Nanobody design against a bacterial DUF5615 domain-containing protein

This site on a bacterial DUF5615 domain-containing protein asks a binder to handle several kinds of chemistry at once. It presents a cluster of aspartates, a set of hydrophobic side chains from helix and strand, and a stretch of exposed backbone flanked by basic residues. All structures and binding effects described here are computed, and none is measured.

Target sequence: MTCREIKLLTDENVARSVVLWLREQGLDVLDVKEMGWFGASDHAILERAYQEGRFVLTHDADFGALAIHQQQPFYGILYLRLKSLRPEHVIRVCERLLQRDMAWEPRSIWVIDETRVRVRRMK

Starting nanobody sequence: QVQLQESGGGLVQAGGSLRLSCAASGNISSGYRMGWYRQAPGKEREFVASINVFGRTKYADSVKGRFTISRDNAKNTVYLQMNSLKPEDTAVYYCAVLALDLDTGTYVADYWGQGTQVTVSS

Co-folded model of the target and the binder:
């Protein structure tokens, strides 16, 4: 799967300017704020992303706990564990991520900070 | 790199209240939770409450409804409001910074404070 084929669902805490930047890179991005899903649970967000074949892009580690500990079905998780949530900082991290030549597979959890990318693949 | 300083412990009568504070120094990533554990003499340290940067909380069953965790992001400080205290709440209370363990999918403490004593007299 190429970078342009990856579909995203962004949770409420991902800034709108980050969402717009991702779309400018050619990514298919569904945003919970634009869906009117105010107050939606993490479970509901992860379930919707699973149904649509989307990676959840999030700053919230709780999605990882749902997937791993509670074994909720999911398509993929991009967990941005950053020291700053300022949009320009988040965009810089995302830009570096999009330049990686990695196989994007279903059932994977990607943990990204300012210096590292770690991947856990689920069966 | 992260230092945690608890305050607000002390002696209180049963049915009383205390408010603990934990101030963090250093940069804490957005994905971390901050929270409280406690340890009574001769017992293992047990989870009390945690909160993430977005205000989502978790509580141990033994304190739910009596304790409230909150966060002041401007001060990089978390608080534990403890109401309706019981003698069994007597313990050293530790502030902690919790990270998701990718192997288990559970939160584990990466950093600990030195602890503050809470004593509830009958």
């Amino acid at each position: 799967m190429t970078c342009r084929e990856i579909k995203l669902l962004t949770d409420e805490n991902v800034a709108r300017s980050v969402v717009l930047w991702l779309r400018e890179q050619g990514l298919d991005v569904l945003d919970v704020k634009e869906m009117g899903w105010f107050g939606a649970s993490d479970h509901a967000i992860l379930e919707r992303a699973y149904q649509e074949g989307r990676f959840v892009l999030t700053h919230d580690a709780d999605f990882g706990a749902l997937a791993i500990h509670q074994q909720q079905p999911f398509y993929g998780i991009l967990y941005l564990r950053l020291k700053s949530l300022r949009p320009e900082h988040v965009i810089r991290v995302c830009e570096r991520l999009l330049q990686r030549d990695m196989a994007w597979e279903p059932r994977s959890i990607w943990v990204i900070d300012e210096t590292r990318v770690r991947v856990r693949r689920m069966k | 790199q992260v230092q945690l300083q608890e305050s607000g412990g002390g002696l209180v009568q049963a049915g009383g209240s205390l408010r603990l504070s934990c101030a963090a120094s250093g940069n804490i990533s957005s994905g971390y939770r901050m929270g409280w554990y406690r340890q009574a003499p001769g017992k293992e340290r047990e989870f009390v409450a945690s909160i993430n940067v977005f205000g989502r909380t978790k509580y141990a069953d033994s304190v739910k409804g009596r304790f409230t965790i909150s966060r002041d992001n401007a001060k990089n400080t978390v608080y534990l409001q403890m109401n309706s205290l019981k003698p069994e709440d007597t313990a050293v209370y530790y502030c902690a910074v919790l990270a998701l363990d990718l192997d288990t999918g559970t939160y584990v403490a990466d950093y600990w404070g030195q602890g503050t004593q809470v004593t509830v007299s009958s």

Residues are numbered sequentially along each chain, without an antibody scheme. At the start, the binder's CDR1 loop lies along target Tyr79 to Leu85. In CDR2, Phe54 rests on target Asn13, His59 and Leu85, and Arg56 pairs with target Asp42 and Asp60. CDR3 covers the target helix around Ala61 and reaches target Val111 and Arg120.

The first candidate changes binder asparagine 27 to aspartate and serine 30 to phenylalanine, and predicted binding goes down against the starting design. Asn27 lay against target Lys83, while Ser30 hydrogen-bonded to the backbone of target Leu82 and touched Leu85. The variant cannot be placed reliably on the target, so its contacts are unknown, and neither change can be blamed alone.

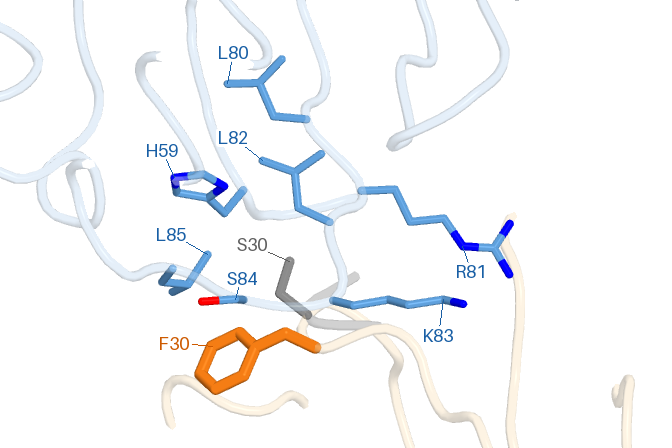
Binder serine 30 to phenylalanine, with the old side chain gray, the new one orange, and target residues including Leu82, Lys83 and Leu85 blue. In every panel, a dashed line is a polar contact in that particular model; a bond that most other predictions lack is treated as absent in the text.

The glycine 105 to aspartate variant is predicted to bind far worse. Binder Gly105, in CDR3, only grazes target Ala65, Ile68 and His69. No dependable binding position emerges with aspartate, and one inference is that a side chain is hard to accommodate beside this helix.

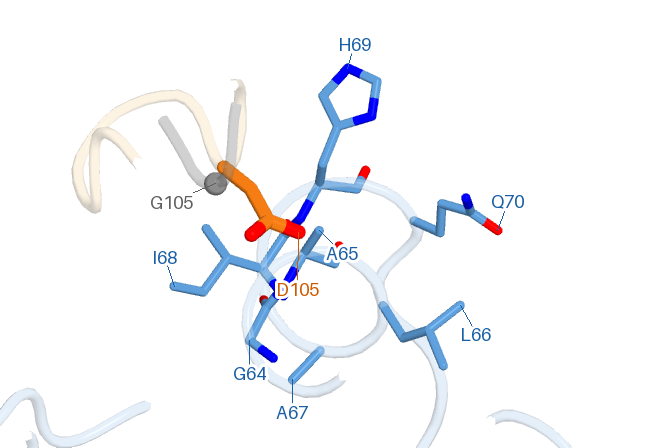
Binder glycine 105 to aspartate, laid onto the earlier design's pose beside target Ala65, Ile68 and His69.

Changing serine 30 to glycine makes the binder stick less tightly in the prediction, and its placement becomes uncertain. Glycine removes the hydroxyl that bonded to the backbone of target Leu82 and makes the loop more flexible. Either effect could loosen CDR1.

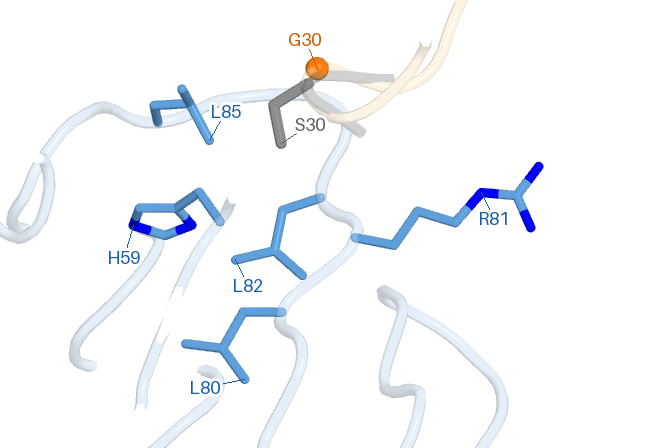
Binder serine 30 to glycine, near target Leu80, Leu82 and Leu85.

For arginine 56 to lysine, the computed effect on binding is favorable. Binder Arg56 formed salt bridges with target Asp42 and Asp60, and Lys56 keeps these while also reaching Asp62. The charge is the same, so the gain plausibly comes from geometry, with the compact ammonium group fitting among the carboxylates better than the broad guanidinium. This becomes the best design so far.

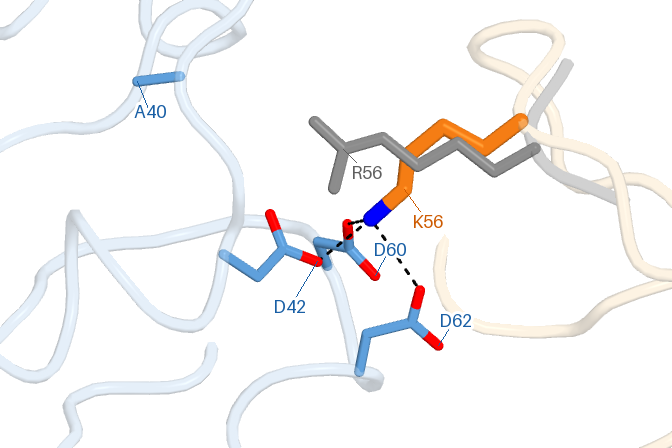
Binder arginine 56 to lysine, with target Asp42, Asp60 and Asp62.

The binder bearing serine 29 to phenylalanine is expected to stick far worse than the best design so far. Ser29 lightly brushed target Arg81, Leu82 and Lys83, and the ring brushes only Lys83. Binder Ser30 loses its hydrogen bonds to target Leu82, and binder Asn27 leaves target Lys83. New contacts from binder Ser30 and Tyr32 to target Lys83, and from binder Arg33 to target Asp60, apparently do not compensate.

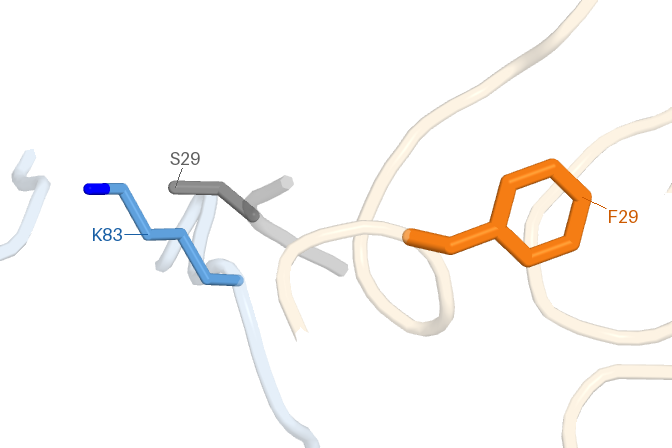
Binder serine 29 to phenylalanine near target Lys83, with the old binder laid onto the new pose.

With serine 29 to phenylalanine and leucine 102 to phenylalanine together, predicted binding goes up. Binder Phe29 now lies against target Arg81, Leu82 and Lys83. In CDR3, Leu102 packed only against target Val111, whereas Phe102 also meets Ile68, Tyr79 and Ile109 and keeps the backbone hydrogen bond to target Arg120. This candidate differs from the previous one only at position 102, which suggests that filling the hydrophobic patch drives the gain. Both changes are carried forward.

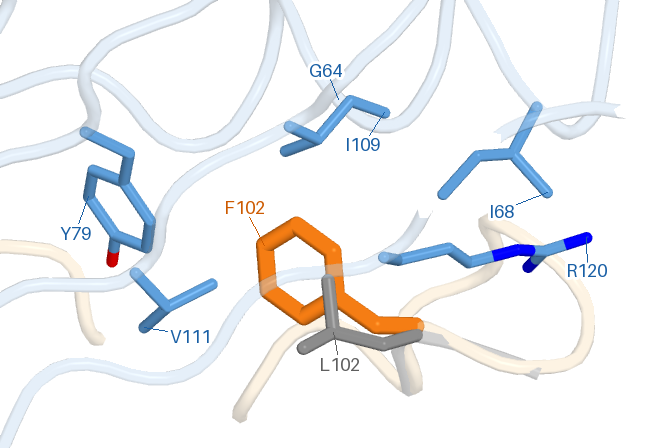
Binder leucine 102 to phenylalanine, with target Ile68, Tyr79, Ile109 and Val111.

Following phenylalanine 54 to tyrosine, modelled affinity decreases. The binder's ring still meets target Asn13, His59 and Leu85, and it adds packing against Asp11 and Asp60 and hydrogen bonds to Asp11 and the His59 backbone. In CDR1, binder Ser30 and Gly31 gain contacts with target Lys83 and Leu82 respectively, but Phe29 loses its packing. That loss, or the cost of burying a hydroxyl, may outweigh the new bonds.

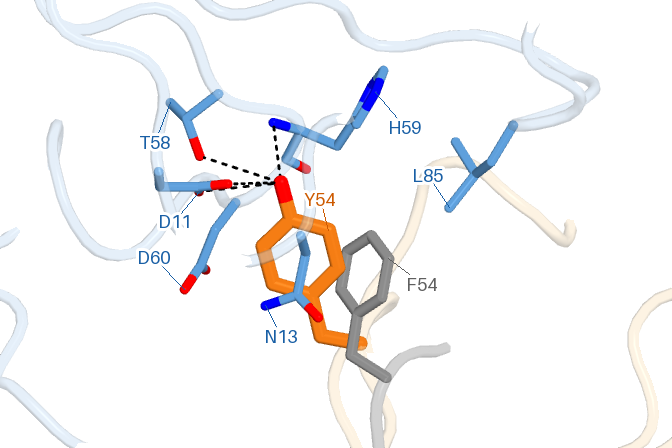
Binder phenylalanine 54 to tyrosine, with target Asp11, Asn13, His59 and Leu85.

Changing isoleucine 28 to leucine along with phenylalanine 102 to tyrosine brings predicted binding down. Binder residue 28 skims target Lys83 either way, and Tyr102 keeps the contacts of Phe102. Farther off, binder Lys56 loses its salt bridge to target Asp62. A hydroxyl may be unwelcome in the hydrophobic patch, but the effects of the two changes cannot be separated.

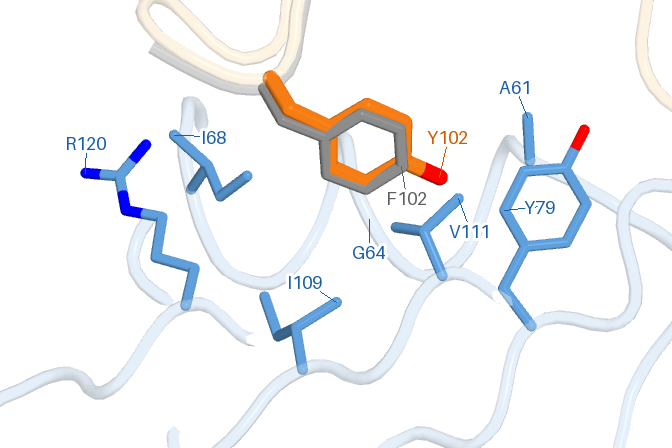
Binder phenylalanine 102 to tyrosine, with target Ile68, Tyr79, Ile109 and Val111.

The phenylalanine 54 to leucine variant is computed to bind far worse. Leu54 keeps target Asn13 and picks up Asp60, but gives up His59 and Leu85. Target Asp62 also loses its salt bridge with binder Lys56 and the hydrogen bond from binder Tyr107 to its backbone. The flat ring seems to span a surface that leucine cannot, and may steady the neighboring polar contacts.

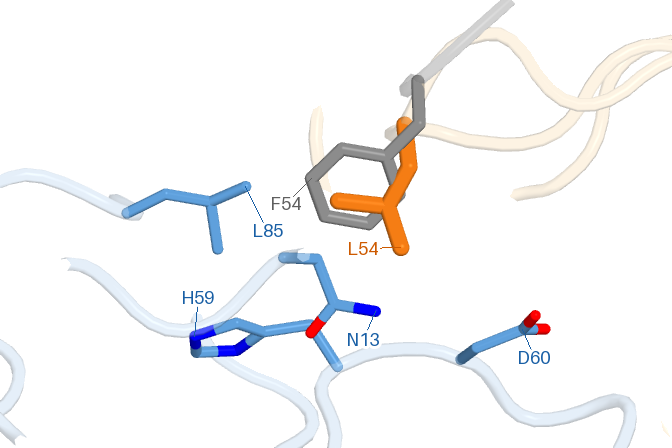
Binder phenylalanine 54 to leucine, with target Asn13, His59, Asp60 and Leu85.

Changing tyrosine 32 to aspartate is predicted to make the binder stick more tightly. Tyr32, in CDR1, leaned against target Arg81, and Asp32 forms a salt bridge with it. A complementary charge appears to suit this arginine better than an aromatic surface does. Asp32 joins the best design so far.

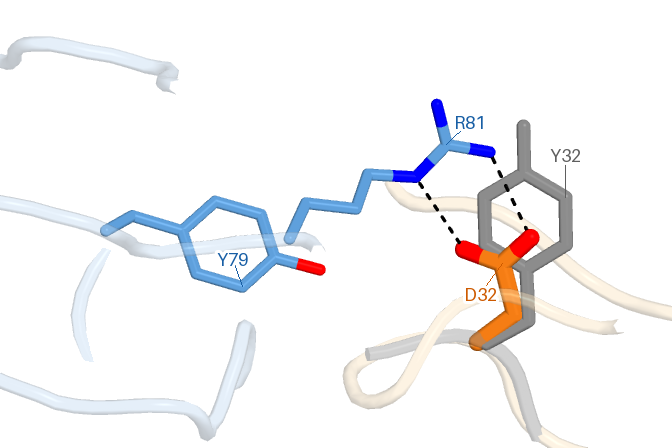
Binder tyrosine 32 to aspartate, with target Tyr79 and Arg81.

For glycine 105 to phenylalanine, the predicted effect is strongly unfavorable. Where glycine made little contact, Phe105 presses on target Gly64, Ile68 and Ile109, and its backbone bonds to His69. However, binder Leu100 loses target Gly64 and Ala65, and binder Phe102 trades target Ile68 for Arg118, Val119 and Arg120. The new ring seems to compete for space that CDR3 already uses. Together with the aspartate result, this suggests that the position needs glycine's small size or backbone freedom.

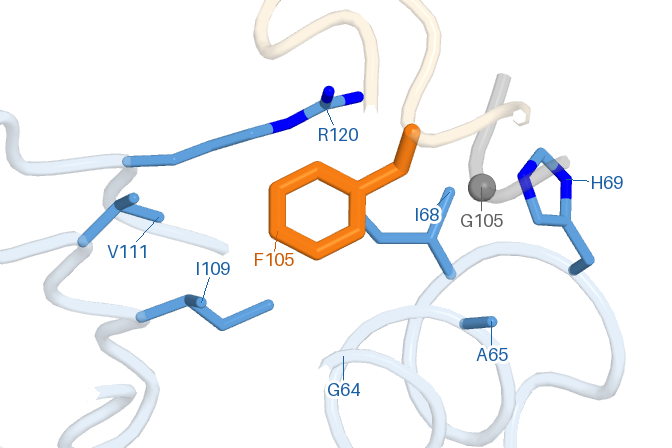
Binder glycine 105 to phenylalanine, with target Gly64, Ile68, His69 and Ile109.

The binder bearing aspartate 32 to glutamate is expected to stick worse than the best design so far. Both acids form a salt bridge with target Arg81, so the contacts do not explain the difference. The longer, more flexible side chain may cost more to hold in place.

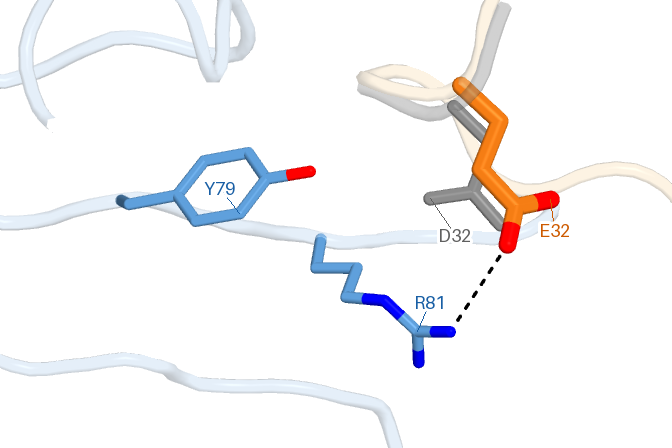
Binder aspartate 32 to glutamate, with target Tyr79 and Arg81.

After serine 30 to aspartate, computed affinity decreases. In the best design so far, the Ser30 hydroxyl bonds to the backbone of target Leu80 and Leu82. Asp30 keeps the main-chain bond with target Leu82 and the contact with Leu85, but its side chain bonds to the Leu85 backbone instead. A hydroxyl can both donate and accept hydrogen bonds while a carboxylate only accepts, which may be why serine suits this spot.

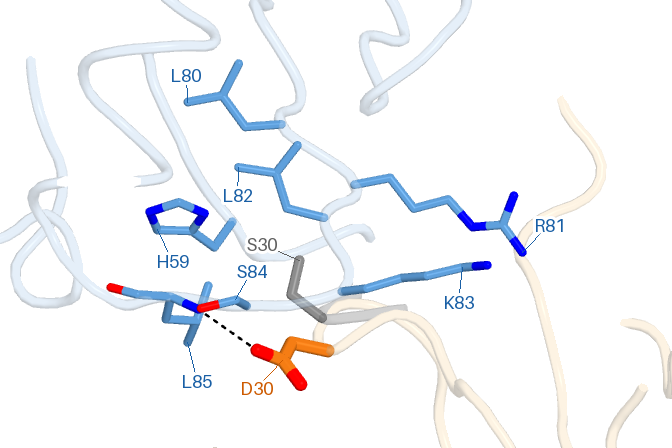
Binder serine 30 to aspartate, with target Leu80, Leu82 and Leu85.

Changing lysine 58 to glutamine leaves predicted binding about level. Lys58, in CDR2, forms a salt bridge with target Asp62, while Gln58 finds no lasting partner. The bridge seems to add little, perhaps because binder Lys56 and Tyr107 already engage that aspartate. The design keeps Lys58.

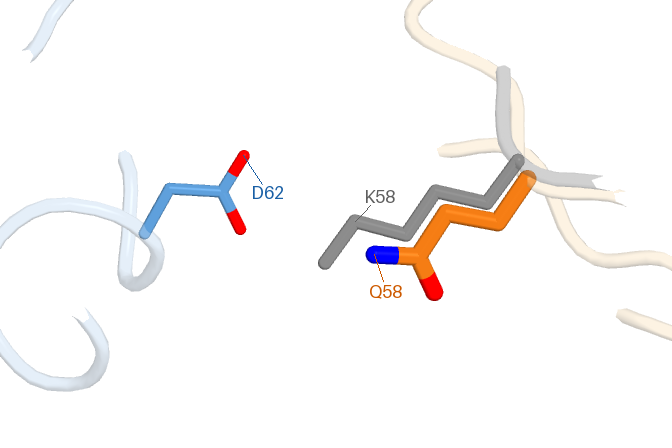
Binder lysine 58 to glutamine, with target Asp62.

The isoleucine 28 to tryptophan variant is predicted to bind worse. Either side chain makes only glancing contact with target Leu82 and Lys83, so the interface offers no clear reason. Binder Ile28 may help to shape CDR1 from within.

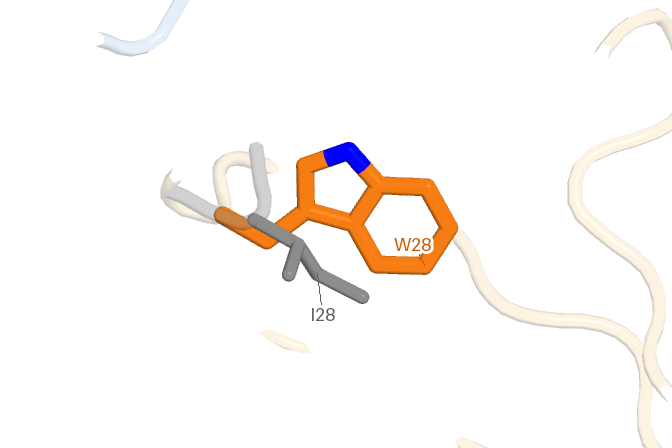
Binder isoleucine 28 to tryptophan, with no target residue close enough to be drawn.

Changing glycine 31 to leucine and phenylalanine 102 to glutamate makes the modelled binder stick far less tightly. Gly31 sat lightly by target His59, Ala61 and Tyr79, whereas Leu31 lies on Leu82 and Leu85. Binder Asn27 and Phe29 lose their packing against target Lys83 and Leu82 respectively, and binder Ser30 loses its bond to target Leu80. Glu102 keeps target Val111 and Arg120 and gains a salt bridge with Arg118, but abandons Ile68, Tyr79 and Ile109. The disturbed CDR1 and the uncovered hydrophobic patch could both contribute.

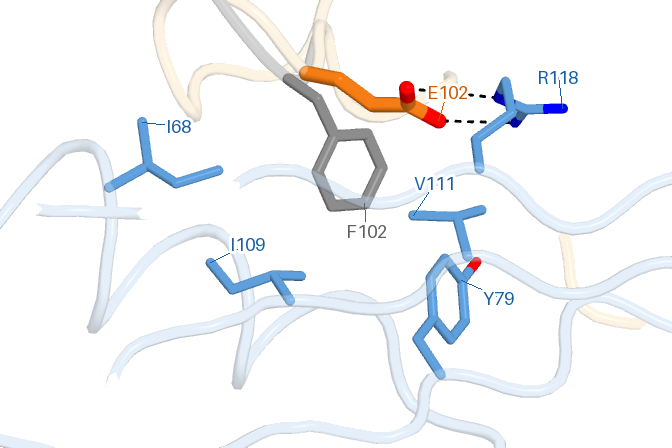
Binder phenylalanine 102 to glutamate, with target Ile68, Tyr79, Ile109, Val111 and Arg118.

For phenylalanine 29 back to serine, the computed effect is about neutral. Phe29 lies against target Arg81, Leu82 and Lys83, while Ser29 touches Arg81 and hydrogen-bonds to Lys83. The ring therefore looks dispensable, which supports crediting binder Phe102 for the earlier paired gain. The design keeps Phe29.

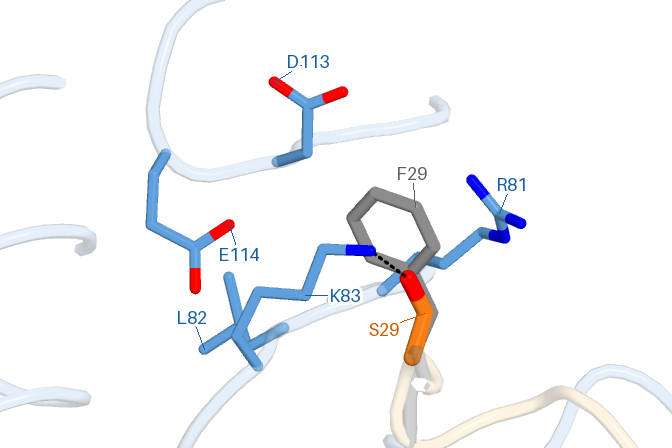
Binder phenylalanine 29 to serine, with target Arg81, Leu82 and Lys83.

The best design overall carries serine 29 to phenylalanine, tyrosine 32 to aspartate, arginine 56 to lysine and leucine 102 to phenylalanine. It is predicted to bind far better than the starting nanobody, and its interface is modelled with confidence.

Final sequence: QVQLQESGGGLVQAGGSLRLSCAASGNIFSGDRMGWYRQAPGKEREFVASINVFGKTKYADSVKGRFTISRDNAKNTVYLQMNSLKPEDTAVYYCAVLALDFDTGTYVADYWGQGTQVTVSS

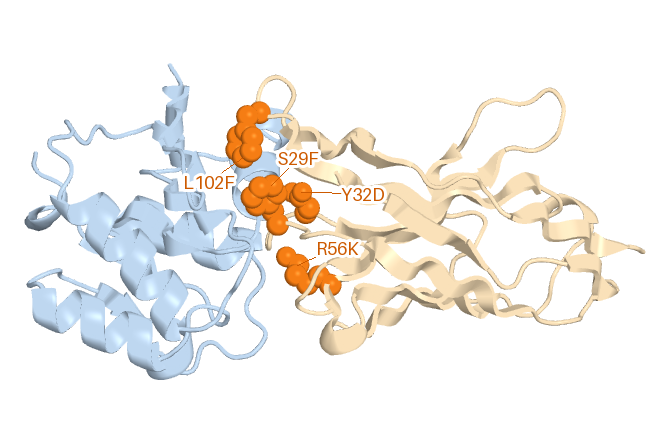
The whole final complex, with the target pale blue, the binder pale orange, and the side chains that differ from the start as orange spheres.

The predictions favor a binder that meets each part of this site with matching chemistry. They prefer phenylalanine at position 102 for the patch of target Ile68, Tyr79, Ile109 and Val111, and phenylalanine at 54 across target Asn13, His59 and Leu85. Charges do best when shape and length also fit, with lysine favored over arginine at 56 for target Asp42, Asp60 and Asp62, and aspartate over glutamate at 32 for target Arg81. Serine is preferred at 30, where it holds the backbone of target Leu80 and Leu82. Binder Leu100, Asp103, Thr106 and Tyr107 also line the interface, though no candidate tests them.

The predictions also favor leaving binder Gly105 and Ile28 alone, however little they touch the target. Position 58 tolerates glutamine, and position 29 accepts serine or phenylalanine in the final setting, although the ring fares badly there without Phe102. Tyrosine and leucine are best avoided at 54, and tyrosine and glutamate at 102 are suspect on the evidence of paired changes. Above all, the predictions discourage gaining a new contact at the cost of the CDR1 hydrogen bonds to the target backbone or the hydrophobic packing of CDR3.